# Mutations at a nanobody interface with a RelE/ParE family toxin

The nanobody covered a largely helical surface of its target, a type II toxin-antitoxin RelE/ParE family toxin from Pasteurellaceae. Hydrophobic and charged side chains mingled along this patch, which was bordered by loops, including the amino-terminal segment.

Target sequence: MSGQQIERKPIHWIGSSLEDVKAFPDNIKRELGFDLDLVQQGLSPRDFKAMQNLGSGVMEIRVRDISGAYRLVYIAKLKKAIYCLHAFQKKTQKTSSQDLAVIKARYAALKELDDE

Starting nanobody: QVQLVESGGGLVQAGGSLRLSCAASGFISSGAYVAWFRRAPGKEREFVAAIILNNGITFYTDSVKGRFTISRDHAKNTVSLQMNSLRPEDTAVYYCATKVPFFGPEYWGQGTRVTVSA

This is the structural model for those sequences.
């Protein structure tokens, strides 16, 4: 191994979030993967948004290409892992009430099981 | 297997320019990215710039945007970082790395030192 000390935080994919990402276009998956690699190293992704109304520490990686706008919602502040809560294609203007409900439910369930 | 070697570091006055090169020996998958990171003494490593090999999309950390340019030379199997308008806070050892996101192996160079004097 060339001489860097890198510690990467593991990723826990909540519910169907990994399968949802796998269904995204290849270019979107590659960009999300790069941003997630940064997050695993304790770094910020290129284009992200804090989603505090959904829960403390909830963040959203934002990626787009000609096929549309895609989002990966995650938490990186917990000690054990990075938790990917939900992945979806953002259709027109705003995150749908269904997507918001999924994020909130998975965040709440995660808070009950994990401790900072 | 891939080996990465950085070159082009040195001492430069603030406002000056340097061009770093990351030469690869071996095949780099088109699904990989090549990235530059830097580490200043006593600090954590930070991301600087990256290029996704299959589509050429580039990424930059905010503090270098507009001053640094990452590019790829297919013919020489190299990725370069053109650093303009250098500042003392850019002083660091600069490393290149490559990885296929999620599951691919990660390869790192040994680094090249950049010192920017006031």
């Amino acid at each position: 191994m060339s001489g860097q000390q890198i510690e990467r935080k593991p990723i826990h994919w909540i519910g169907s979030s990994l399968e949802d990402v796998k269904a995204f276009p290849d270019n979107i998956k590659r960009e999300l993967g790069f941003d997630l690699d940064l997050v695993q190293q304790g770094l910020s992704p290129r284009d992200f948004k804090a989603m505090q109304n959904l829960g403390s520490g909830v963040m959203e990686i934002r990626v787009r290409d000609i096929s549309g706008a895609y989002r990966l919602v995650y938490i990186a502040k917990l000690k054990k892992a990075i938790y990917c809560l939900h992945a979806f294609q953002k259709k027109t203007q705003k995150t749908s009430s269904q997507d918001l409900a999924v994020i909130k439910a998975r965040y709440a369930a995660l808070k009950e099981l994990d401790d900072e | 297997q891939v080996q990465l070697v950085e070159s082009g570091g040195g001492l430069v006055q603030a406002g000056g320019s340097l061009r770093l090169s990351c030469a690869a020996s071996g095949f780099i998958s088109s699904g990989a990215y090549v990235a530059w990171f830097r580490r200043a003494p006593g600090k954590e490593r930070e991301f600087v710039a990256a290029i996704i090999l299959n589509n050429g999309i580039t990424f930059y950390t905010d503090s270098v945007k507009g001053r640094f340019t990452i590019s790829r030379d297919h013919a020489k199997n190299t990725v370069s970082l053109q650093m303009n308008s250098l500042r003392p806070e850019d002083t660091a050892v600069y490393y290149c790395a490559t990885k296929v996101p999620f599951f691919g192996p990660e390869y790192w160079g040994q680094g090249t030192r950049v010192t920017v004097s006031a």

All structures, and all gains, losses and ties in binding, were computed rather than measured. Residues are numbered sequentially along each chain, not by an antibody scheme.

At the start, binder Tyr33, Phe47, Ala50 and Phe59 surrounded target Phe34. The nanobody's CDR2 loop lay against target Arg30 and Glu31, CDR3 covered target Gly33 and Trp13, and the framework met target Ile6 and Gln41. Each candidate was made by mutating the best design so far and was compared with it.

## Ala50 to Trp, Asn55 to Gln and Ile57 to Asn

These CDR2 mutations weakened predicted binding and were not kept. Ala50 had rested against target Phe34, whereas Asn55 and Ile57 only grazed the toxin. No reliable pose emerged, so crowding by tryptophan was only one possible explanation.

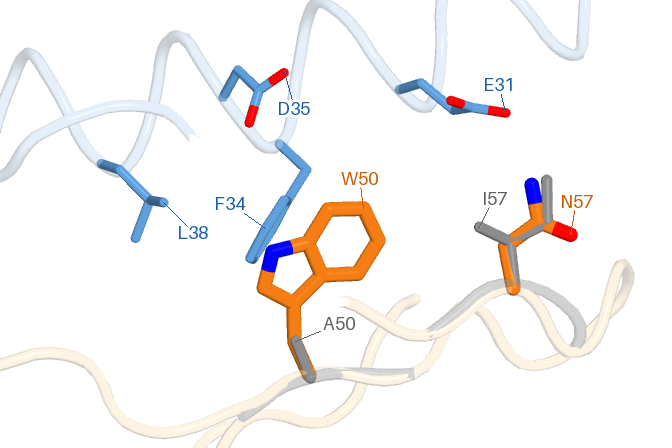
Ala50 to Trp and Ile57 to Asn overlaid on the earlier pose, with old side chains gray, new ones orange and target Glu31, Phe34, Asp35 and Leu38 blue. Each close-up shows one of several predicted models, with close polar atoms joined by dashes; some don't hold up in repeat predictions, and the text doesn't count them.

## Lys99 to Gly

With Lys99 to Gly in CDR3, the modelled complex seemed more loosely bound. The lysine had only brushed target Arg8 and Asp37, and the new pose was uncertain, so the contacts explained little.

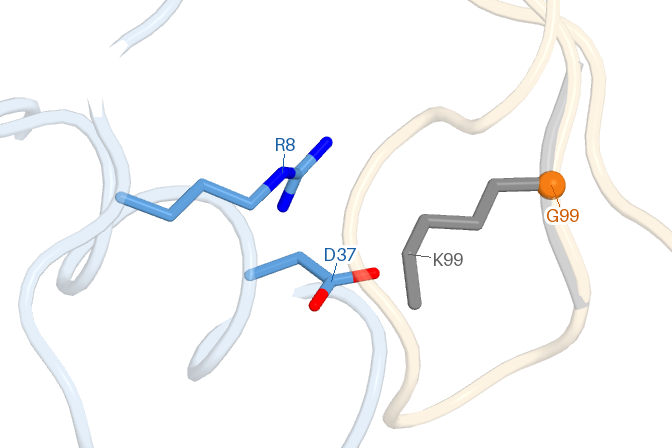
Lys99 to Gly on the earlier pose, beside target Arg8 and Asp37.

## Ala50 to Ser, Asn55 to Thr and Phe102 to Met

This combination seemed to hurt predicted binding. Phe102 in CDR3 had covered target Trp13 and Gly33, a surface that may suit a flat ring better than flexible methionine. The candidate could not be placed reliably, and either CDR2 mutation could also have contributed.

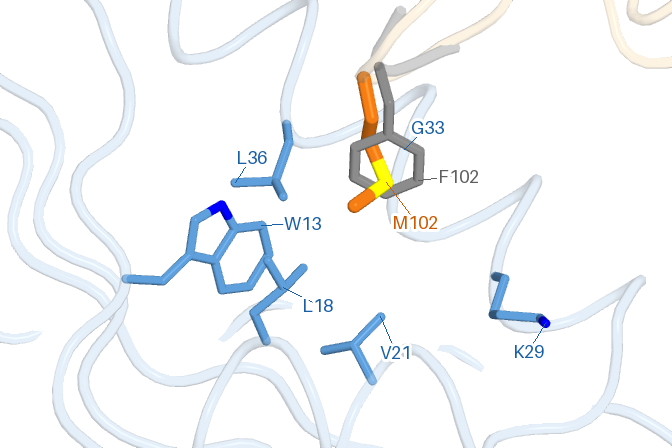
Phe102 to Met among target Trp13, Val21, Gly33 and Leu36.

## Asn54 to Ser

Asn54 to Ser strengthened predicted binding and was carried forward. In CDR2, asparagine had hydrogen-bonded to target Asn27 while leaning on target Arg30. Serine both touched and hydrogen-bonded to that arginine, suggesting that a shorter polar group fitted this part of the helix better.

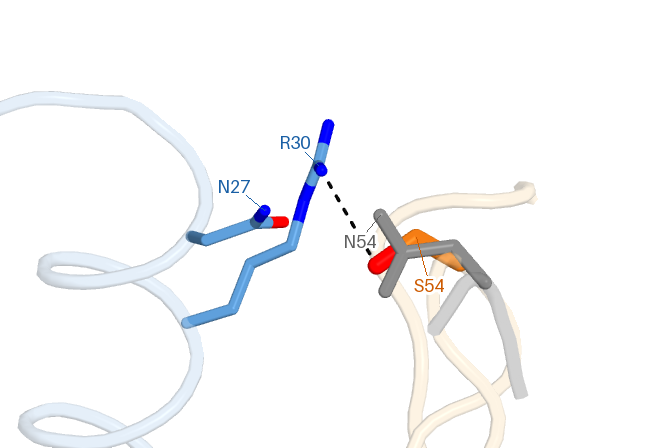
Asn54 to Ser beside target Asn27 and Arg30.

## Ala50 to Phe, Phe102 to Gln and Glu106 to Trp

With these mutations, the modelled complex seemed far more loosely bound and had no dependable pose. They removed both Glu106's salt bridge to target Arg8 and Phe102's ring against target Trp13, Gly33 and Leu36, while adding bulk beside target Phe34. Their effects could not be separated.

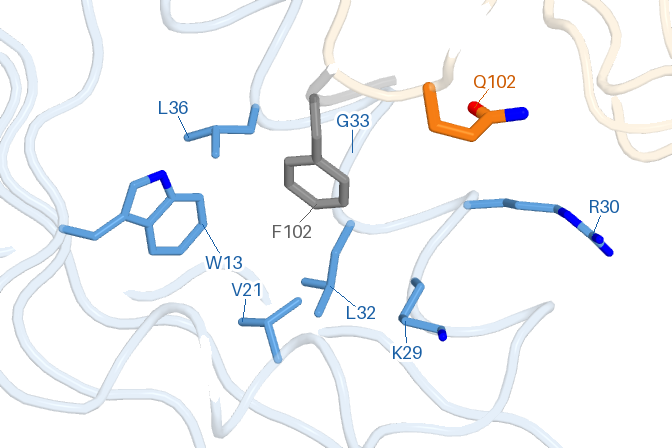
Phe102 to Gln on the earlier pose, near target Trp13, Gly33 and Leu36.

## Ile57 to Arg

Ile57 to Arg seemed to do essentially nothing to predicted binding and was not kept. Isoleucine had skimmed target Glu31, whereas arginine formed a salt bridge with it. Repulsion from nearby target Arg46 may have offset that gain.

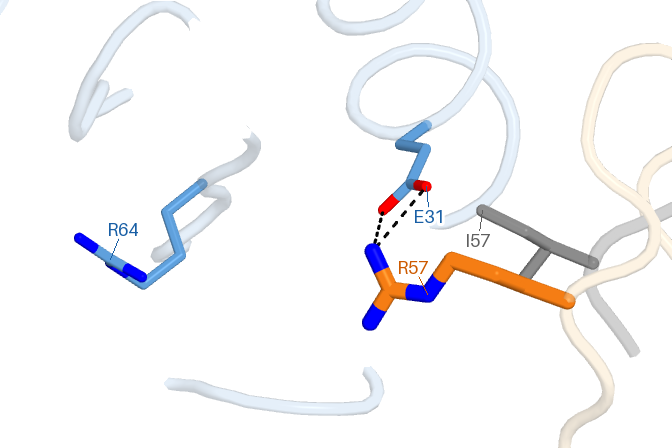
Ile57 to Arg with target Glu31 and Arg64.

## Pro101 to Asp

Pro101 to Asp greatly weakened predicted binding and left the pose unresolved. This CDR3 proline had sat against target Gly33, where the absence of a side chain exposes the helix backbone. Losing its compact, rigid ring plausibly spoiled that fit.

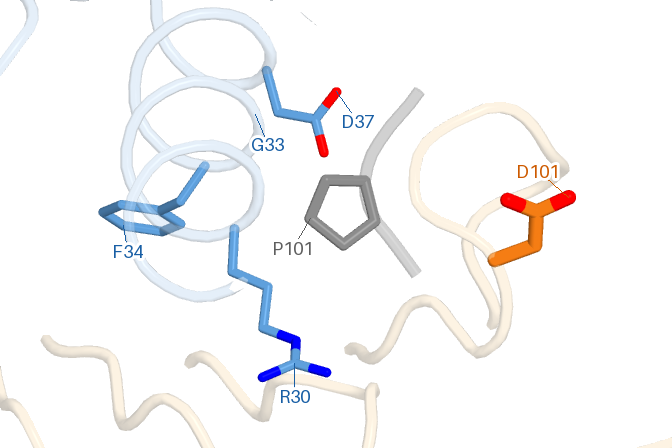
Pro101 to Asp on the earlier pose, near target Arg30, Gly33, Phe34 and Asp37.

## Tyr33 to Leu, Lys99 to Arg and Phe102 to Gln

With this set, the modelled complex seemed much more loosely bound. Target Asp37 had accepted a hydrogen bond from Tyr33 in CDR1 and, by this stage, formed a salt bridge with Lys99. Leucine could not supply that hydrogen bond, nor glutamine the Phe102 ring, although no trustworthy pose showed what mattered most.

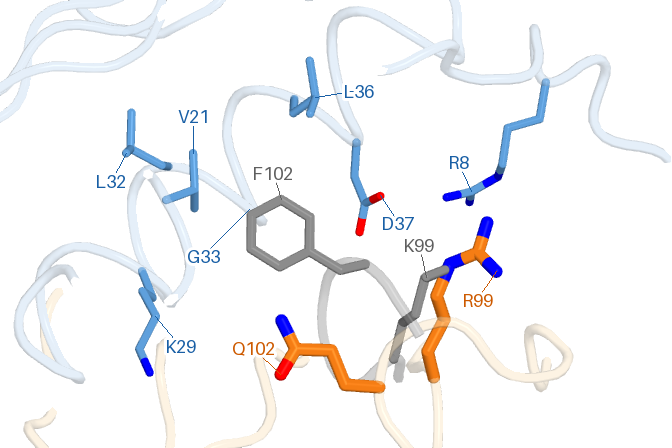
Phe102 to Gln and Lys99 to Arg on the earlier pose, near target Arg8, Gly33, Leu36 and Asp37.

## Ser54 to Asn, Asn55 to Val and Phe59 to Trp

These mutations seemed to hurt computed binding and left the geometry uncertain. Reversing the favorable serine mutation probably contributed. Tryptophan may also have been too large where Phe59 had met target Phe34 and Arg46.

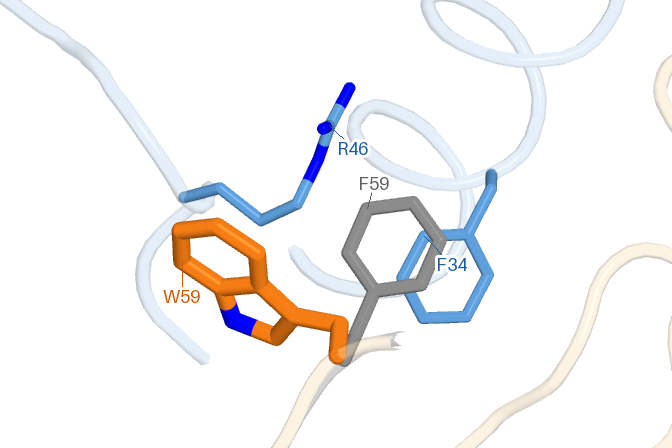
Phe59 to Trp on the earlier pose, beside target Phe34 and Arg46.

## Tyr33 to Thr, Ser54 to Val and Phe103 to Tyr

Together these mutations sharply weakened predicted binding, with no reliable placement. Threonine was probably too short to reach target Asp37, and valine lacked the hydroxyl that had bonded to target Arg30. Tyrosine also added polarity where Phe103 had touched target Leu18.

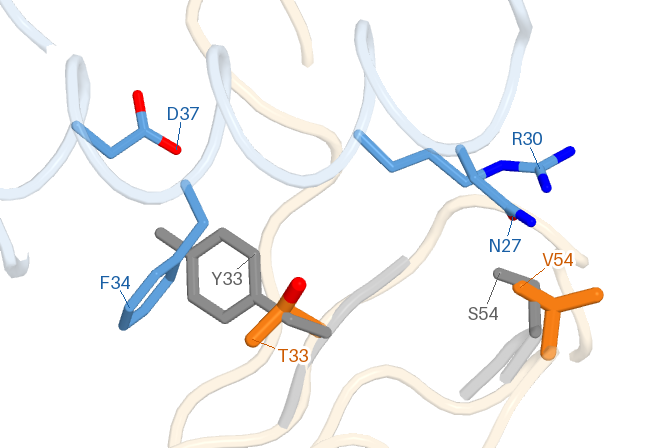
Tyr33 to Thr and Ser54 to Val on the earlier pose, near target Asn27, Arg30, Phe34 and Asp37.

## Gly31 to Asp, Ile52 to Phe and Glu106 to Gln

With these mutations, the modelled complex seemed far more tightly bound, and all three were carried forward. Asp31 formed a salt bridge with target Arg30, which glycine had scarcely reached. Phe52 spread across target Arg30, Glu31 and Phe34, where isoleucine had met only the glutamate. Gln106 traded a salt bridge with target Arg8 for hydrogen bonds to target Arg8 and Gln41.

Elsewhere, framework Phe37 gained contact with target Leu38 and Leu43. Fuller coverage of the helix plausibly helped, but no single mutation could be credited.

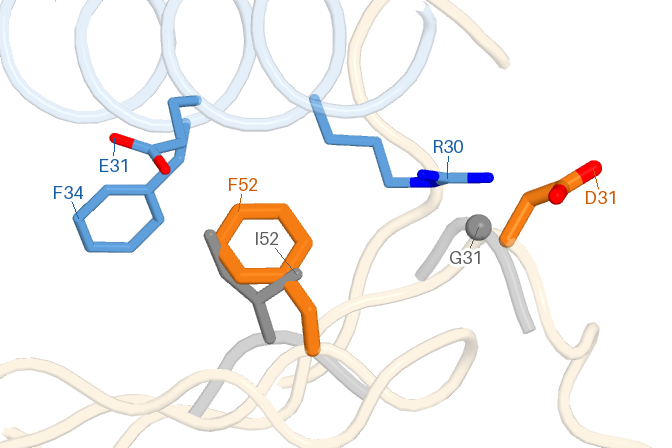
Ile52 to Phe and Gly31 to Asp beside target Arg30, Glu31 and Phe34.

## Gln106 to Asp

Gln106 to Asp seemed to hurt predicted binding. A salt bridge to target Arg8 replaced the hydrogen bonds to target Arg8 and Gln41, suggesting that glutamine's reach was worth more here than a complementary charge.

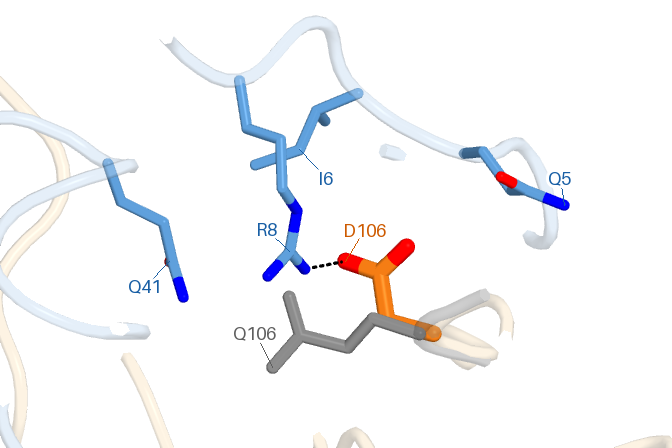
Gln106 to Asp near target Ile6, Arg8 and Gln41.

## Ala50 to Met, Pro101 to Arg and Gln106 to Trp

This trio greatly weakened computed binding and gave no credible pose. Each mutation added bulk at an existing contact. Arginine also brought positive charge to where proline had touched target Arg30 and Gly33, so both crowding and repulsion were possible.

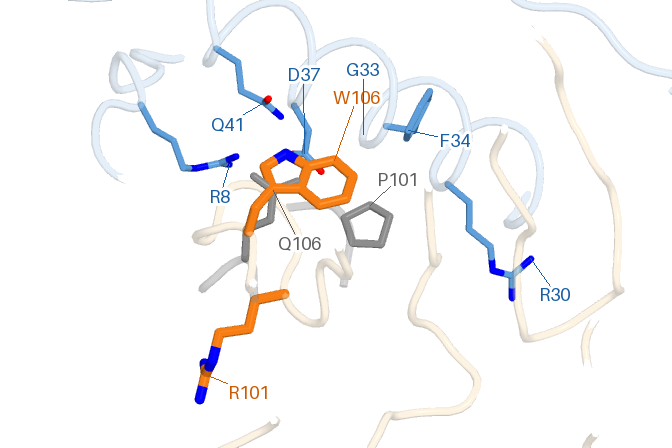
Pro101 to Arg and Gln106 to Trp on the earlier pose, near target Arg8, Arg30, Gly33 and Gln41.

## Pro101 to Asn

With Pro101 to Asn, the modelled complex seemed far more loosely bound. Proline had lain against target Arg30 and Gly33, but asparagine made no stable contact. Binder Tyr33 also stopped packing against target Asp37, as did binder Lys99 against target Arg8. Since neutral asparagine fared poorly just as aspartate had, loss of the ring was a likelier cause than charge alone.

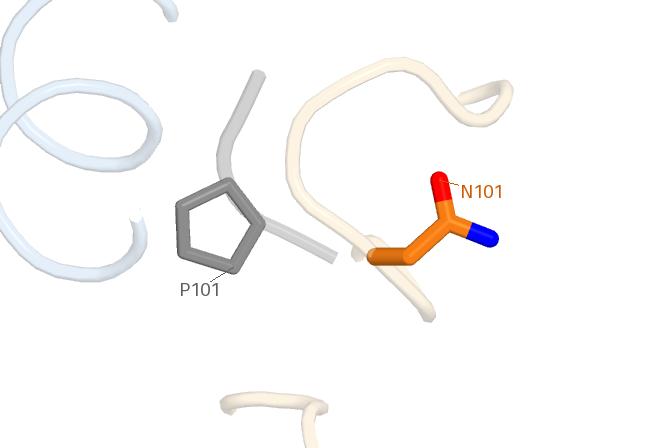
Pro101 to Asn, with the old binder laid onto the new pose and no target residue close enough to draw.

## Lys99 to Leu

Lys99 to Leu seemed to hurt predicted binding severely. Lysine had formed a salt bridge with target Asp37 and lain along target Arg8 despite their like charges. Leucine hardly reached either, and binder Gln106 lost its hydrogen bond to that arginine, suggesting that lysine supported a wider polar network.

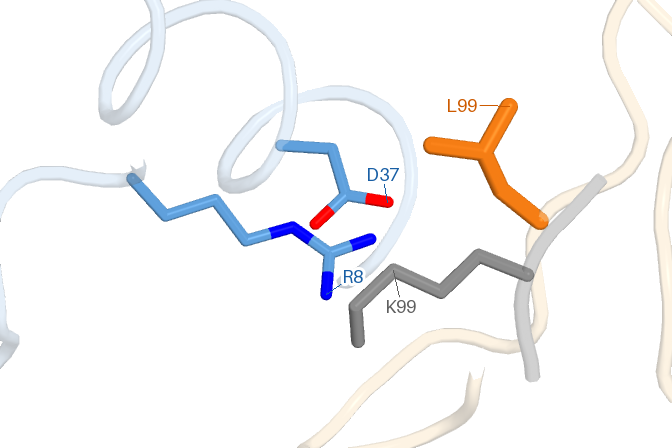
Lys99 to Leu beside target Arg8 and Asp37.

## Ile57 to Arg in a different background

Ile57 to Arg now strengthened predicted binding and was carried forward. Isoleucine had no persistent contact in this background, while arginine again formed a salt bridge with target Glu31 near target Arg46. Binder Ser54 exchanged its hydrogen bond to target Arg30 for packing. The new arginine's contacts matched those in the earlier candidate, so they did not explain the different outcome.

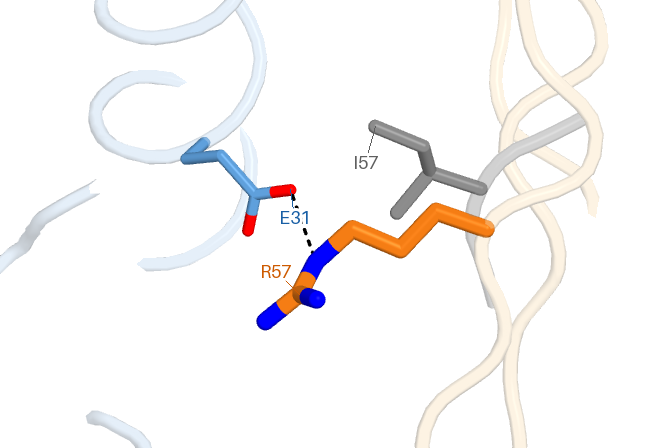
Ile57 to Arg beside target Glu31.

## Phe52 to Leu, Lys99 to Gly and Gln106 to Leu

With these mutations, the modelled complex seemed much more loosely bound. Leu52 kept almost none of the ring's contacts, Gly99 could not pair with target Asp37, and Leu106 touched target Arg8 without a hydrogen bond. The pose shifted and binder Asp31 lost its salt bridge to target Arg30. New contacts elsewhere apparently did not compensate.

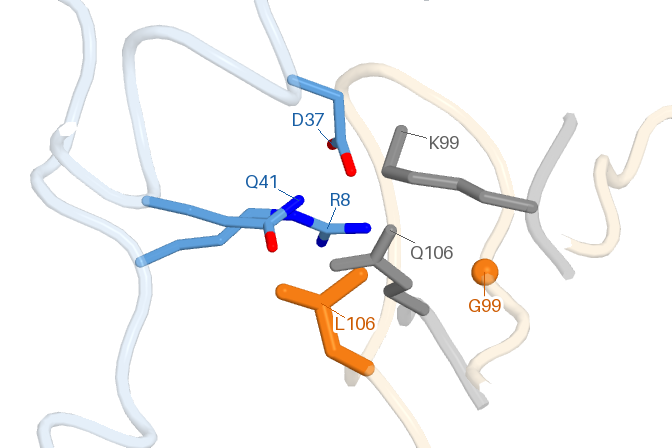
Gln106 to Leu and Lys99 to Gly near target Arg8, Asp37 and Gln41.

## Ser54 to Ala, Phe59 to Arg and Gln106 to Tyr

This combination seemed to hurt computed binding. Ala54 still touched target Arg30, Arg59 formed a salt bridge with target Glu31 where phenylalanine had packed, and Tyr106 hydrogen-bonded to target Gln41 instead of target Arg8. Lost packing by binder Lys99 and Trp108 may have outweighed the new contacts.

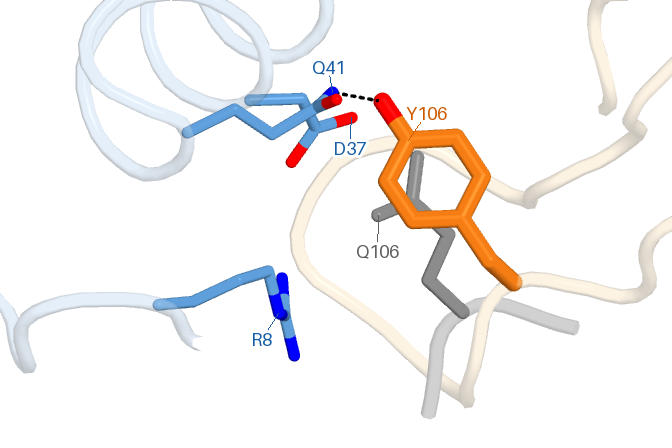
Gln106 to Tyr near target Arg8, Asp37 and Gln41.

## Lys99 to Glu

Lys99 to Glu greatly weakened predicted binding and left no dependable pose. Although glutamate might have attracted target Arg8, it probably turned the salt bridge with target Asp37 into a repulsion. Like glycine and leucine, it lacked lysine's positive charge.

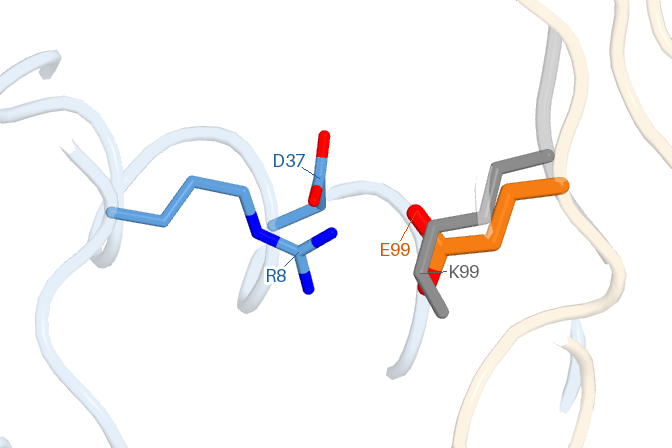
Lys99 to Glu near target Arg8 and Asp37.

## The best design and what the predictions favored

The best design combined Gly31 to Asp, Ile52 to Phe, Asn54 to Ser, Ile57 to Arg and Glu106 to Gln. It had a confidently modelled interface and far stronger predicted binding than the start.

Final nanobody: QVQLVESGGGLVQAGGSLRLSCAASGFISSDAYVAWFRRAPGKEREFVAAIFLSNGRTFYTDSVKGRFTISRDHAKNTVSLQMNSLRPEDTAVYYCATKVPFFGPQYWGQGTRVTVSA

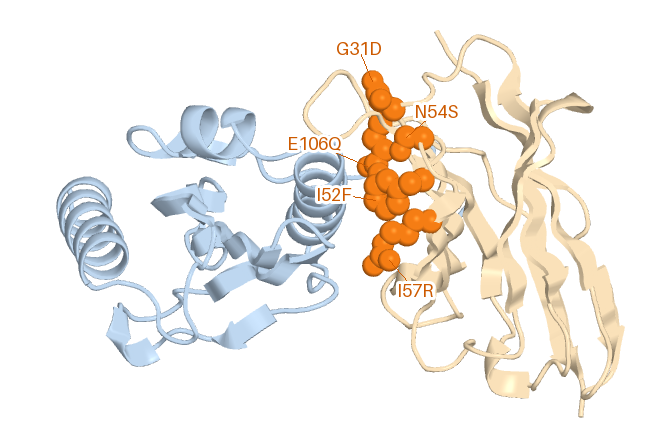
The whole final complex, with the target pale blue, the binder pale orange and side chains that differ from the start as orange spheres.

The predictions favored aromatic coverage of the target helix, edged with complementary polar groups. Single mutations gave the clearest evidence: rigid Pro101 over target Gly33, positive Lys99 at target Asp37, small Ser54 beside target Arg30, and Gln106 rather than aspartate near target Arg8. Arg57 opposite target Glu31 helped only in the later background.

Combined mutations suggested, less directly, a preference for Tyr33 and Phe52 around target Phe34, Phe102 against target Trp13 and Leu36, and acidic Asp31 at target Arg30. The predictions disfavored replacing the binder's Pro101 or removing the positive charge of its Lys99, as well as combinations that enlarged Ala50 or stripped those aromatic rings from the interface.